Substitutions in a minibinder against a DUF4440 protein

The target is a DUF4440 domain-containing protein from Burkholderiales.

Target sequence: MQDNKPIDRDIDIGIAERSIHQVHELIHTVFTQPAGAQAALQALMPQFSPEFSMVTTTGRLVGLDDVEQMFRRAAGQRPGLEICVCDMQPVWRDTAGLAMRYLETHRLDGVETSRRSVVILKRAGQGVLWHYLHETALG

Starting binder: QRPFRYTSSPESQLAALLLMAEAQNAHRSGRPIRLGINVDDFTEDEQRVLIAAFTRRRAQGQSLTEDEVRALVARVEAAR

Structure prediction before any mutation:
Amino acid sequence: MQDNKPIDRDIDIGIAERSIHQVHELIHTVFTQPAGAQAALQALMPQFSPEFSMVTTTGRLVGLDDVEQMFRRAAGQRPGLEICVCDMQPVWRDTAGLAMRYLETHRLDGVETSRRSVVILKRAGQGVLWHYLHETALG
Amino acid sequence: QRPFRYTSSPESQLAALLLMAEAQNAHRSGRPIRLGINVDDFTEDEQRVLIAAFTRRRAQGQSLTEDEVRALVARVEAAR
Repeated sequence: MQDNKPIDRDIDIGIAERSIHQVHELIHTVFTQPAGAQAALQALMPQFSPEFSMVTTTGRLVGLDDVEQMFRRAAGQRPGLEICVCDMQPVWRDTAGLAMRYLETHRLDGVETSRRSVVILKRAGQGVLWHYLHETALG
Repeated sequence: QRPFRYTSSPESQLAALLLMAEAQNAHRSGRPIRLGINVDDFTEDEQRVLIAAFTRRRAQGQSLTEDEVRALVARVEAAR
């Protein structure tokens, strides 16, 4: 009998931090690089669970199909966009999932906007899938 | 602990490029592709070399096949 031991410890915070950075690198590529946007989108969408939902900075509740369509519409449309993600703090964690809070700042054409977000990440094999995101606009 | 900024971290850039390569090869072949390449196995200088090679291929209008990615990695490892 092959005994695959169940995962009995909390999700590694490093795996969650890696996912948040990787996803935002892909998002930045989608927005800023017309030639690379399709490949970035193809890499980005599998990072989300099929049940993914989010609350946007304007308070809209949207699902995964809505998010994909937003990225397709916006692809390559923000050359020069800068994104910074910082202040990551785990706010809850167990063996099945983790909630990470972070600050995200966008700068484009001299305009800076910020949001503070909480993402819920679910364990999926050796990594994580994005399950829920809640953005609160600052300012 | 360092603050993160996109496109400035070689680690994050390479990780994203590898995910893009996996997705393109999976789409091209119709099957899942895992390259099995861990960015942490490379120094920052090695990460920058790999990023430059991916970027040059992209500028030529090419996506890298699985074999081409592995050949690039092998060249970096051989230069150690």

All structures and changes in binding described here come from computation, not measurement.

1. Problem: Binder Ala21 has no lasting contact with the target, while Gln24, also in the first helix, rests on target Ala39. What does A21F/Q24S do? Solution: It gives a predicted loss, and the starting binder remains the parent sequence. The mutant cannot be placed reliably on the target, so contacts do not explain the result.

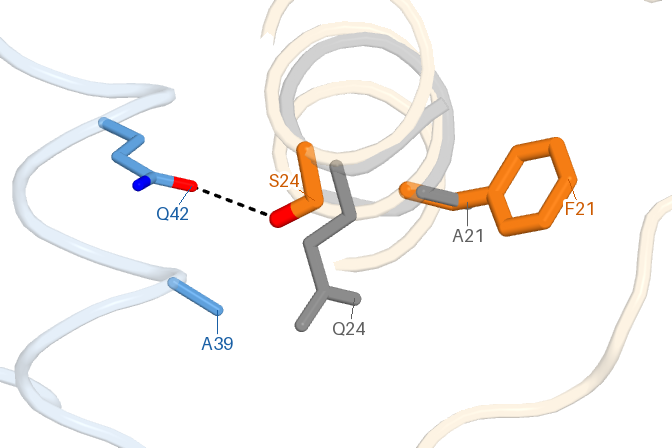
A21F/Q24S near target Ala39 and Gln42, with old side chains gray, new ones orange and target residues blue. Only one of the repeated predictions is pictured each time, with dashes for its possible hydrogen bonds; the text follows the consensus of the predictions, so the two can differ.

2. Problem: In the same helix, Ala15 lies against target Gln22, and His27 grazes target Gln42. How does A15R/H27R fare? Solution: A large predicted gain makes this the parent sequence. Arg15 forms a salt bridge with target Glu25, while Arg27 still only grazes Gln42. The binder shifts, gaining hydrogen bonds to target Met88 and His28 and giving up some packing on Leu26 and Ala43. The new charge pair is a plausible cause, though neither substitution is tested alone.

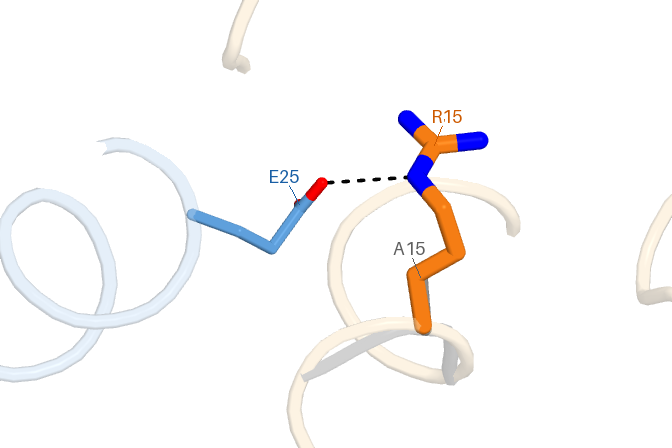
A15R beside target Glu25, with the old binder laid onto the new pose.

3. Problem: Binder Ala16 touches target Thr29, and Leu19 sits against Gln22, Glu25 and Leu26 of the same target helix. What follows from A16K/L19Y? Solution: The predicted loss is large, and the mutant is dropped. No dependable binding arrangement emerges. Bulkier side chains may crowd the place where the helices meet.

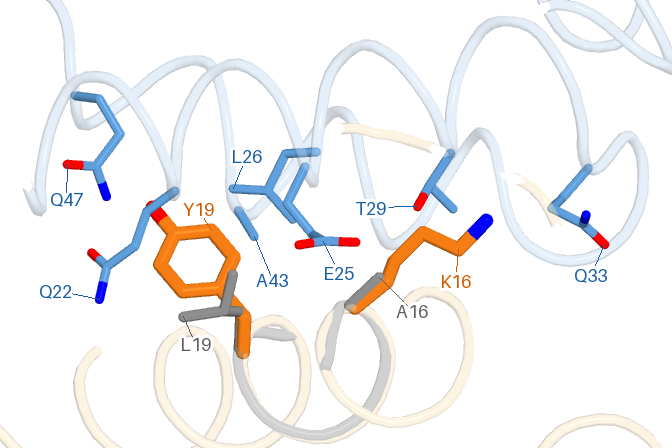
A16K/L19Y laid onto the earlier pose, near target Gln22, Glu25, Leu26 and Thr29.

4. Problem: Phe4, in the binder's first strand, touches target His21 and pairs its backbone with target Val85. Arg58, in the second helix, brushes target Ala39. Does F4Y/R58Y change anything? Solution: Predicted binding is about the same, so the parent sequence stays. Tyr4 adds contact with target Met88 and Tyr58 settles on Ala39, but binder Thr7 loses its backbone hydrogen bond to target His28. These changes may offset one another.

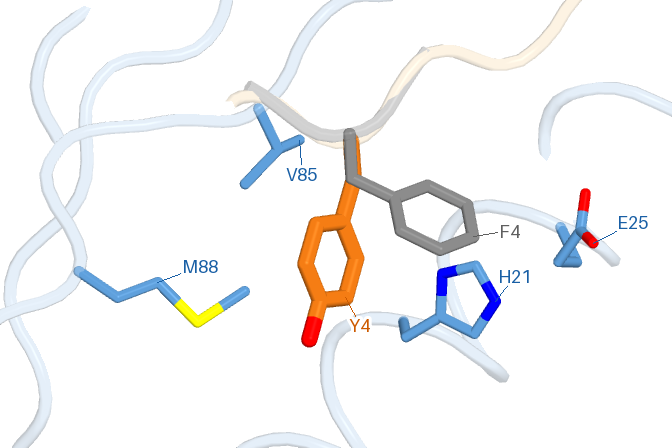
F4Y among target His21, Glu25, Val85 and Met88.

5. Problem: Binder Phe4 rests on target His21, and Met20, in the first helix, on target Ala39 and Ala40. What comes of F4Y/M20I? Solution: The pair brings a predicted gain and is carried forward. Both positions keep their partners, and the Thr7 hydrogen bond is lost again, so the contacts offer no clear explanation. Branched, less flexible isoleucine may suit the small alanines, but its effect is not isolated.

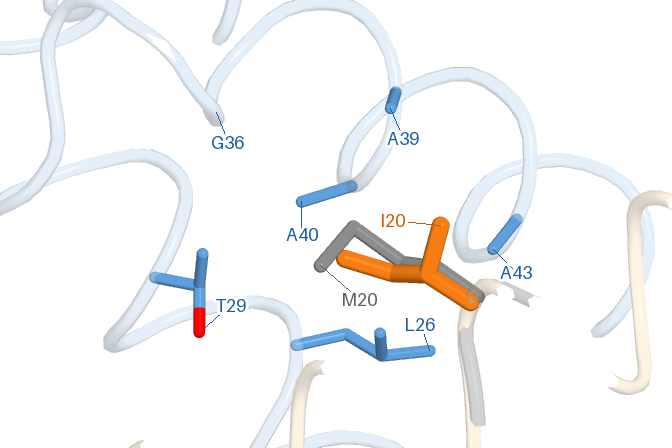
M20I near target Leu26, Ala39, Ala40 and Ala43.

6. Problem: Gln1, at the binder's tip, lies on target Met88 and hydrogen-bonds to its backbone. Does Q1N matter? Solution: Little change is predicted, and Gln1 is retained. The shorter asparagine only skims target Asp87, which suggests that the terminal contact with Met88 contributes little.

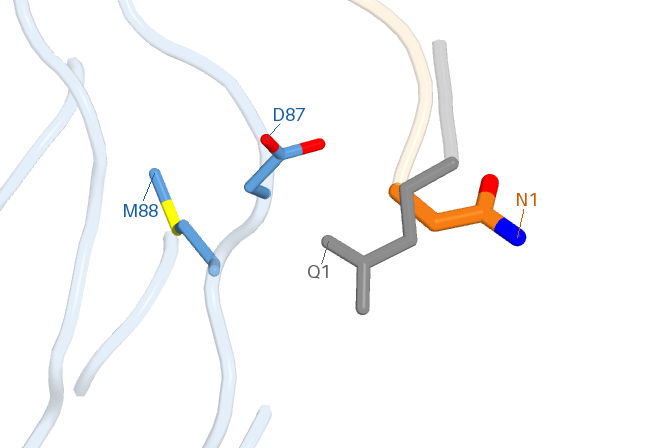
Q1N beside target Asp87 and Met88.

7. Problem: Binder Tyr4 contacts target His21 and pairs with Val85, while the binder's loop residue Thr7 touches target Glu82. What is the effect of Y4V/T7L? Solution: A predicted loss leaves the parent sequence in place. The same contacts persist, so the cause is unclear. Valine may cover His21 less well than an aromatic ring, or nonpolar leucine may suit acidic Glu82 poorly.

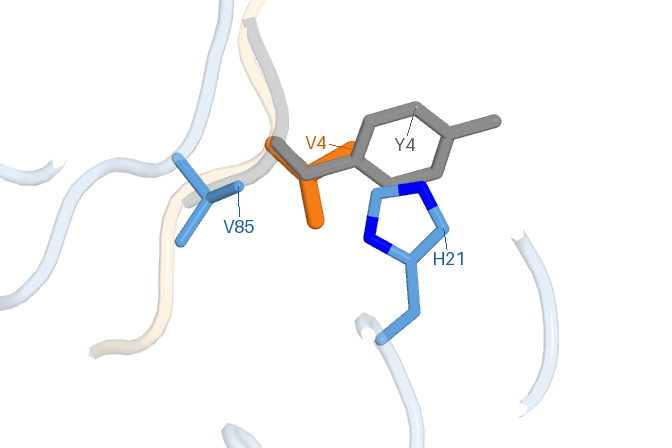
Y4V beside target His21 and Val85.

8. Problem: The binder's strand residue Tyr6 touches target His21, His24, Glu25, His28, Ile83 and Val85, with hydrogen bonds to His21, His28 and Ile83. Binder Leu19 covers target Gln22, Glu25 and Leu26. How does Y6M/L19F compare? Solution: It shows a large predicted loss and is set aside. The model finds no convincing placement. Flexible methionine might support the strand poorly, or phenylalanine might be too bulky between the helices.

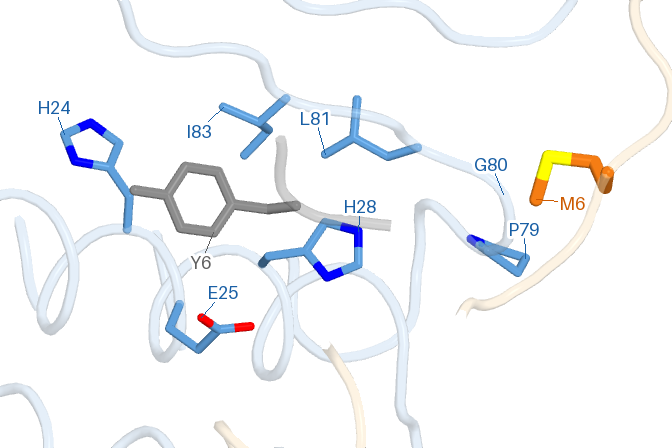
Y6M laid onto the earlier pose, near target His24, Glu25, His28 and Ile83.

9. Problem: With binder Tyr6 and Leu19 making those same contacts, what happens under Y6N/L19S? Solution: A large loss is predicted, and neither substitution is kept. The bound arrangement is again uncertain. Small polar side chains probably remove packing surface from both strand and helix, though their effects cannot be separated here.

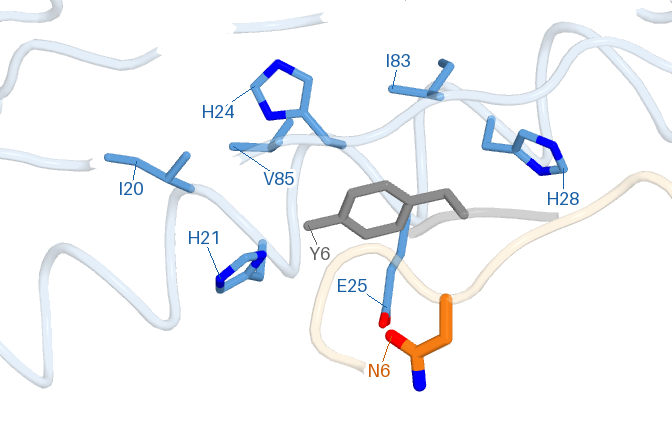
Y6N among target His21, His24, Glu25, His28 and Ile83.

10. Problem: Binder Thr7 rests on target Glu82, and Arg27 just reaches target Gln42. Where does T7Q/R27Y lead? Solution: It leads to a large predicted loss, so the parent sequence stands. Gln7 only brushes target His28 and Glu82, and Tyr27 finds no stable partner. Such modest changes in contact do not explain the size of the loss.

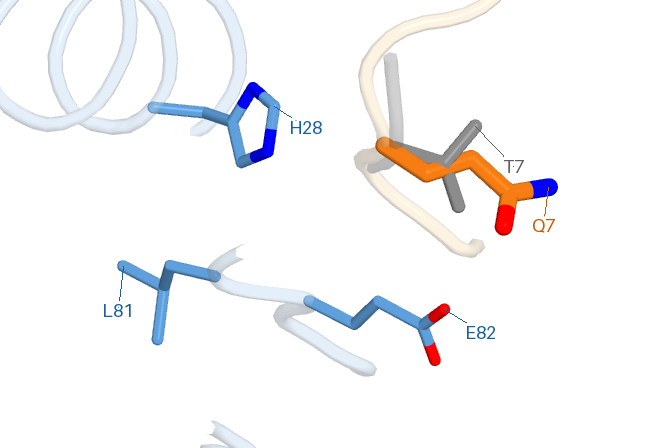
T7Q near target His28, Leu81 and Glu82.

11. Problem: Binder Tyr6 spans the target's helix and strand, hydrogen-bonding to His21. What does Y6I do alone? Solution: The result is a predicted gain and a new parent sequence. Ile6 has fewer partners, but keeps target His24, Glu25 and His28 and the backbone pairing with Ile83. Binder Tyr4 now touches Glu25 and hydrogen-bonds to it. Isoleucine favors strands and may also leave room for that neighboring tyrosine.

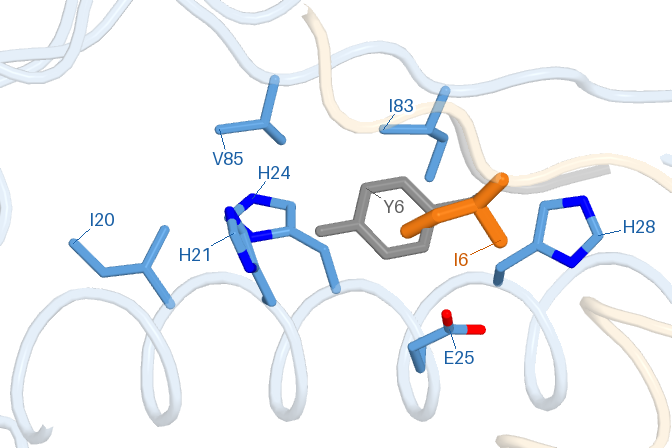
Y6I among target His21, His24, Glu25, His28 and Ile83.

12. Problem: Binder Leu19 still lies across target Gln22, Glu25 and Leu26. How does L19S perform by itself? Solution: The mutant is discarded after a large predicted loss. Ser19 hardly reaches those residues, and binder Arg15 loses its salt bridge to Glu25. Leucine probably supplies hydrophobic packing that also keeps the charges aligned.

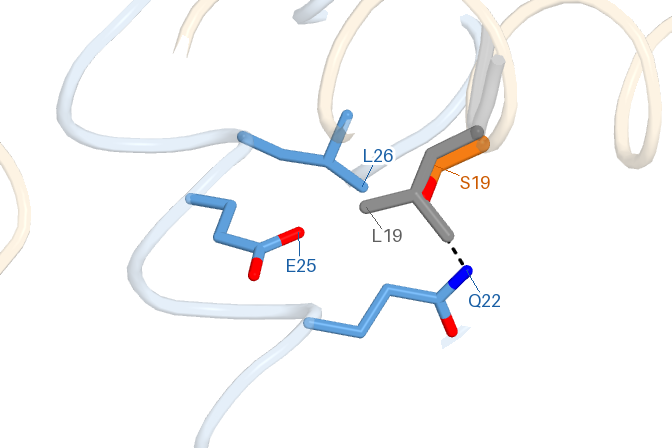
L19S facing target Gln22, Glu25 and Leu26.

13. Problem: Binder Arg15 pairs with target Glu25, and Arg58 now lies on target Ala35 and Gly36. What does R15D/R58L bring? Solution: It brings a large predicted loss, and both arginines stay. The binder shifts, with Asp15 engaging target Arg18 and Gln22, Leu58 making only faint contact, and Tyr4 letting go of Glu25. Salt bridges to Arg18 may be a poor exchange for holding Glu25, although R58L could contribute.

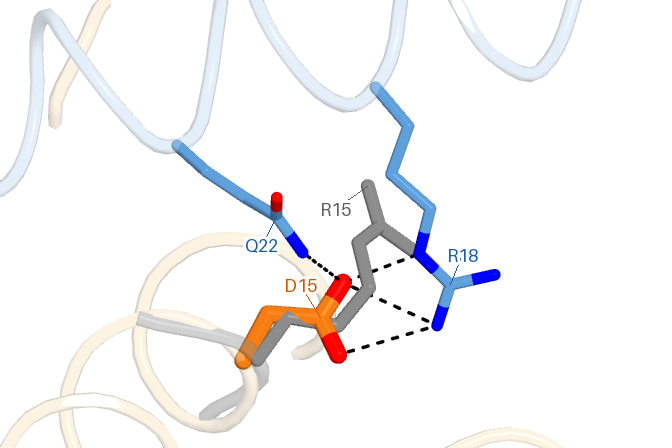
R15D beside target Arg18 and Gln22, with the old binder laid onto the new pose.

14. Problem: Binder Leu19 meets target Gln22, Glu25 and Leu26, and Ala23, a helical turn along, meets target Ala43. What about L19Y/A23E? Solution: With a large predicted loss, this mutant goes no further. It has no trustworthy modelled placement. Tyrosine may overfill the leucine site, or glutamate may put a charge against a nonpolar surface.

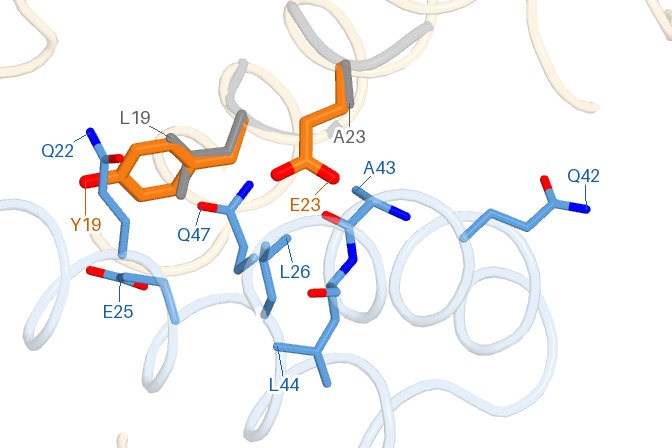
L19Y/A23E laid onto the earlier pose, near target Gln22, Glu25, Leu26 and Ala43.

15. Problem: Arg5, in the binder's first strand, leans on target Cys84. Does R5M make a difference? Solution: Predicted binding holds roughly level, and the parent sequence is unchanged. Met5 keeps the contact, and binder Ile20 picks up target Leu26. The site seems to accept a long side chain with or without charge.

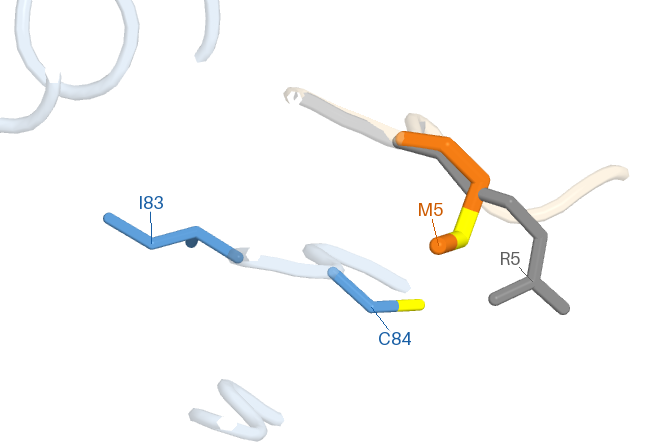
R5M beside target Ile83 and Cys84.

16. Problem: Binder Ile6 touches target His24, Glu25 and His28 and pairs with Ile83, while Gln60, in the second helix, has no regular target partner. What results from I6Y/Q60A? Solution: A loss is predicted, so neither is adopted. Tyr6 regains its broader contacts, but binder Tyr4 loses its hold on Glu25. This mirrors mutant 11 and suggests that the tyrosines compete for space, though Q60A is not tested separately.

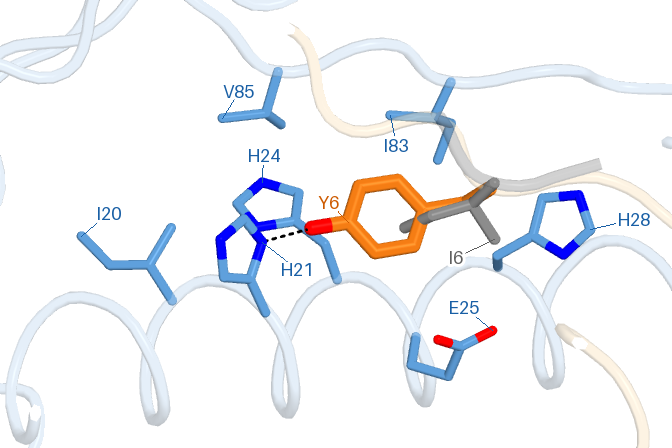
I6Y among target His21, His24, Glu25, His28 and Ile83.

The best design is mutant 11, which carries F4Y/Y6I/A15R/M20I/H27R and shows a large predicted gain over the start, with a confidently modelled interface.

Final sequence: QRPYRITSSPESQLRALLLIAEAQNARRSGRPIRLGINVDDFTEDEQRVLIAAFTRRRAQGQSLTEDEVRALVARVEAAR

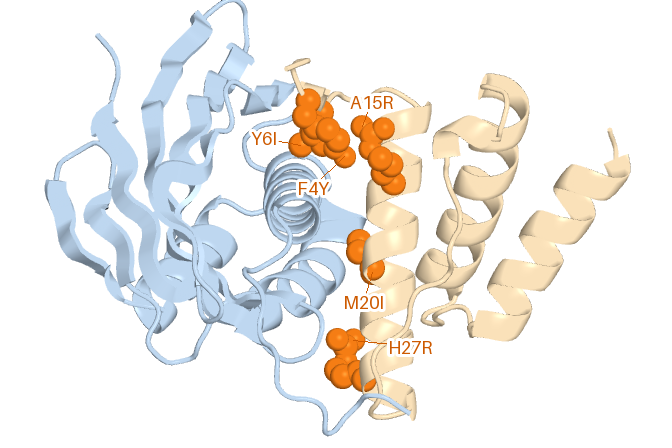
The final complex, with the target pale blue, the binder pale orange and side chains that differ from the start as orange spheres.

The predictions favor a binder that pairs a strand with the backbone of target Ile83 and Val85 and surrounds target Glu25. On the binder's strand, they favor a tyrosine at position 4 that can hydrogen-bond to Glu25, together with a compact, branched isoleucine at 6. On its helix, they favor leucine at 19, against target Gln22, Glu25 and Leu26. Positive Arg15 facing Glu25, and nonpolar Ile20 and Ala23 facing the target's alanines, also appear suitable, though that evidence comes from paired substitutions. Binder positions 1 and 5 tolerate the changes tried.

The predictions argue most directly against serine at binder position 19, and against tyrosine at 6 when Tyr4 is present. Paired substitutions also suggest avoiding aromatic rings at 19, acids at 15 or 23, lysine at 16, and larger replacements for Thr7.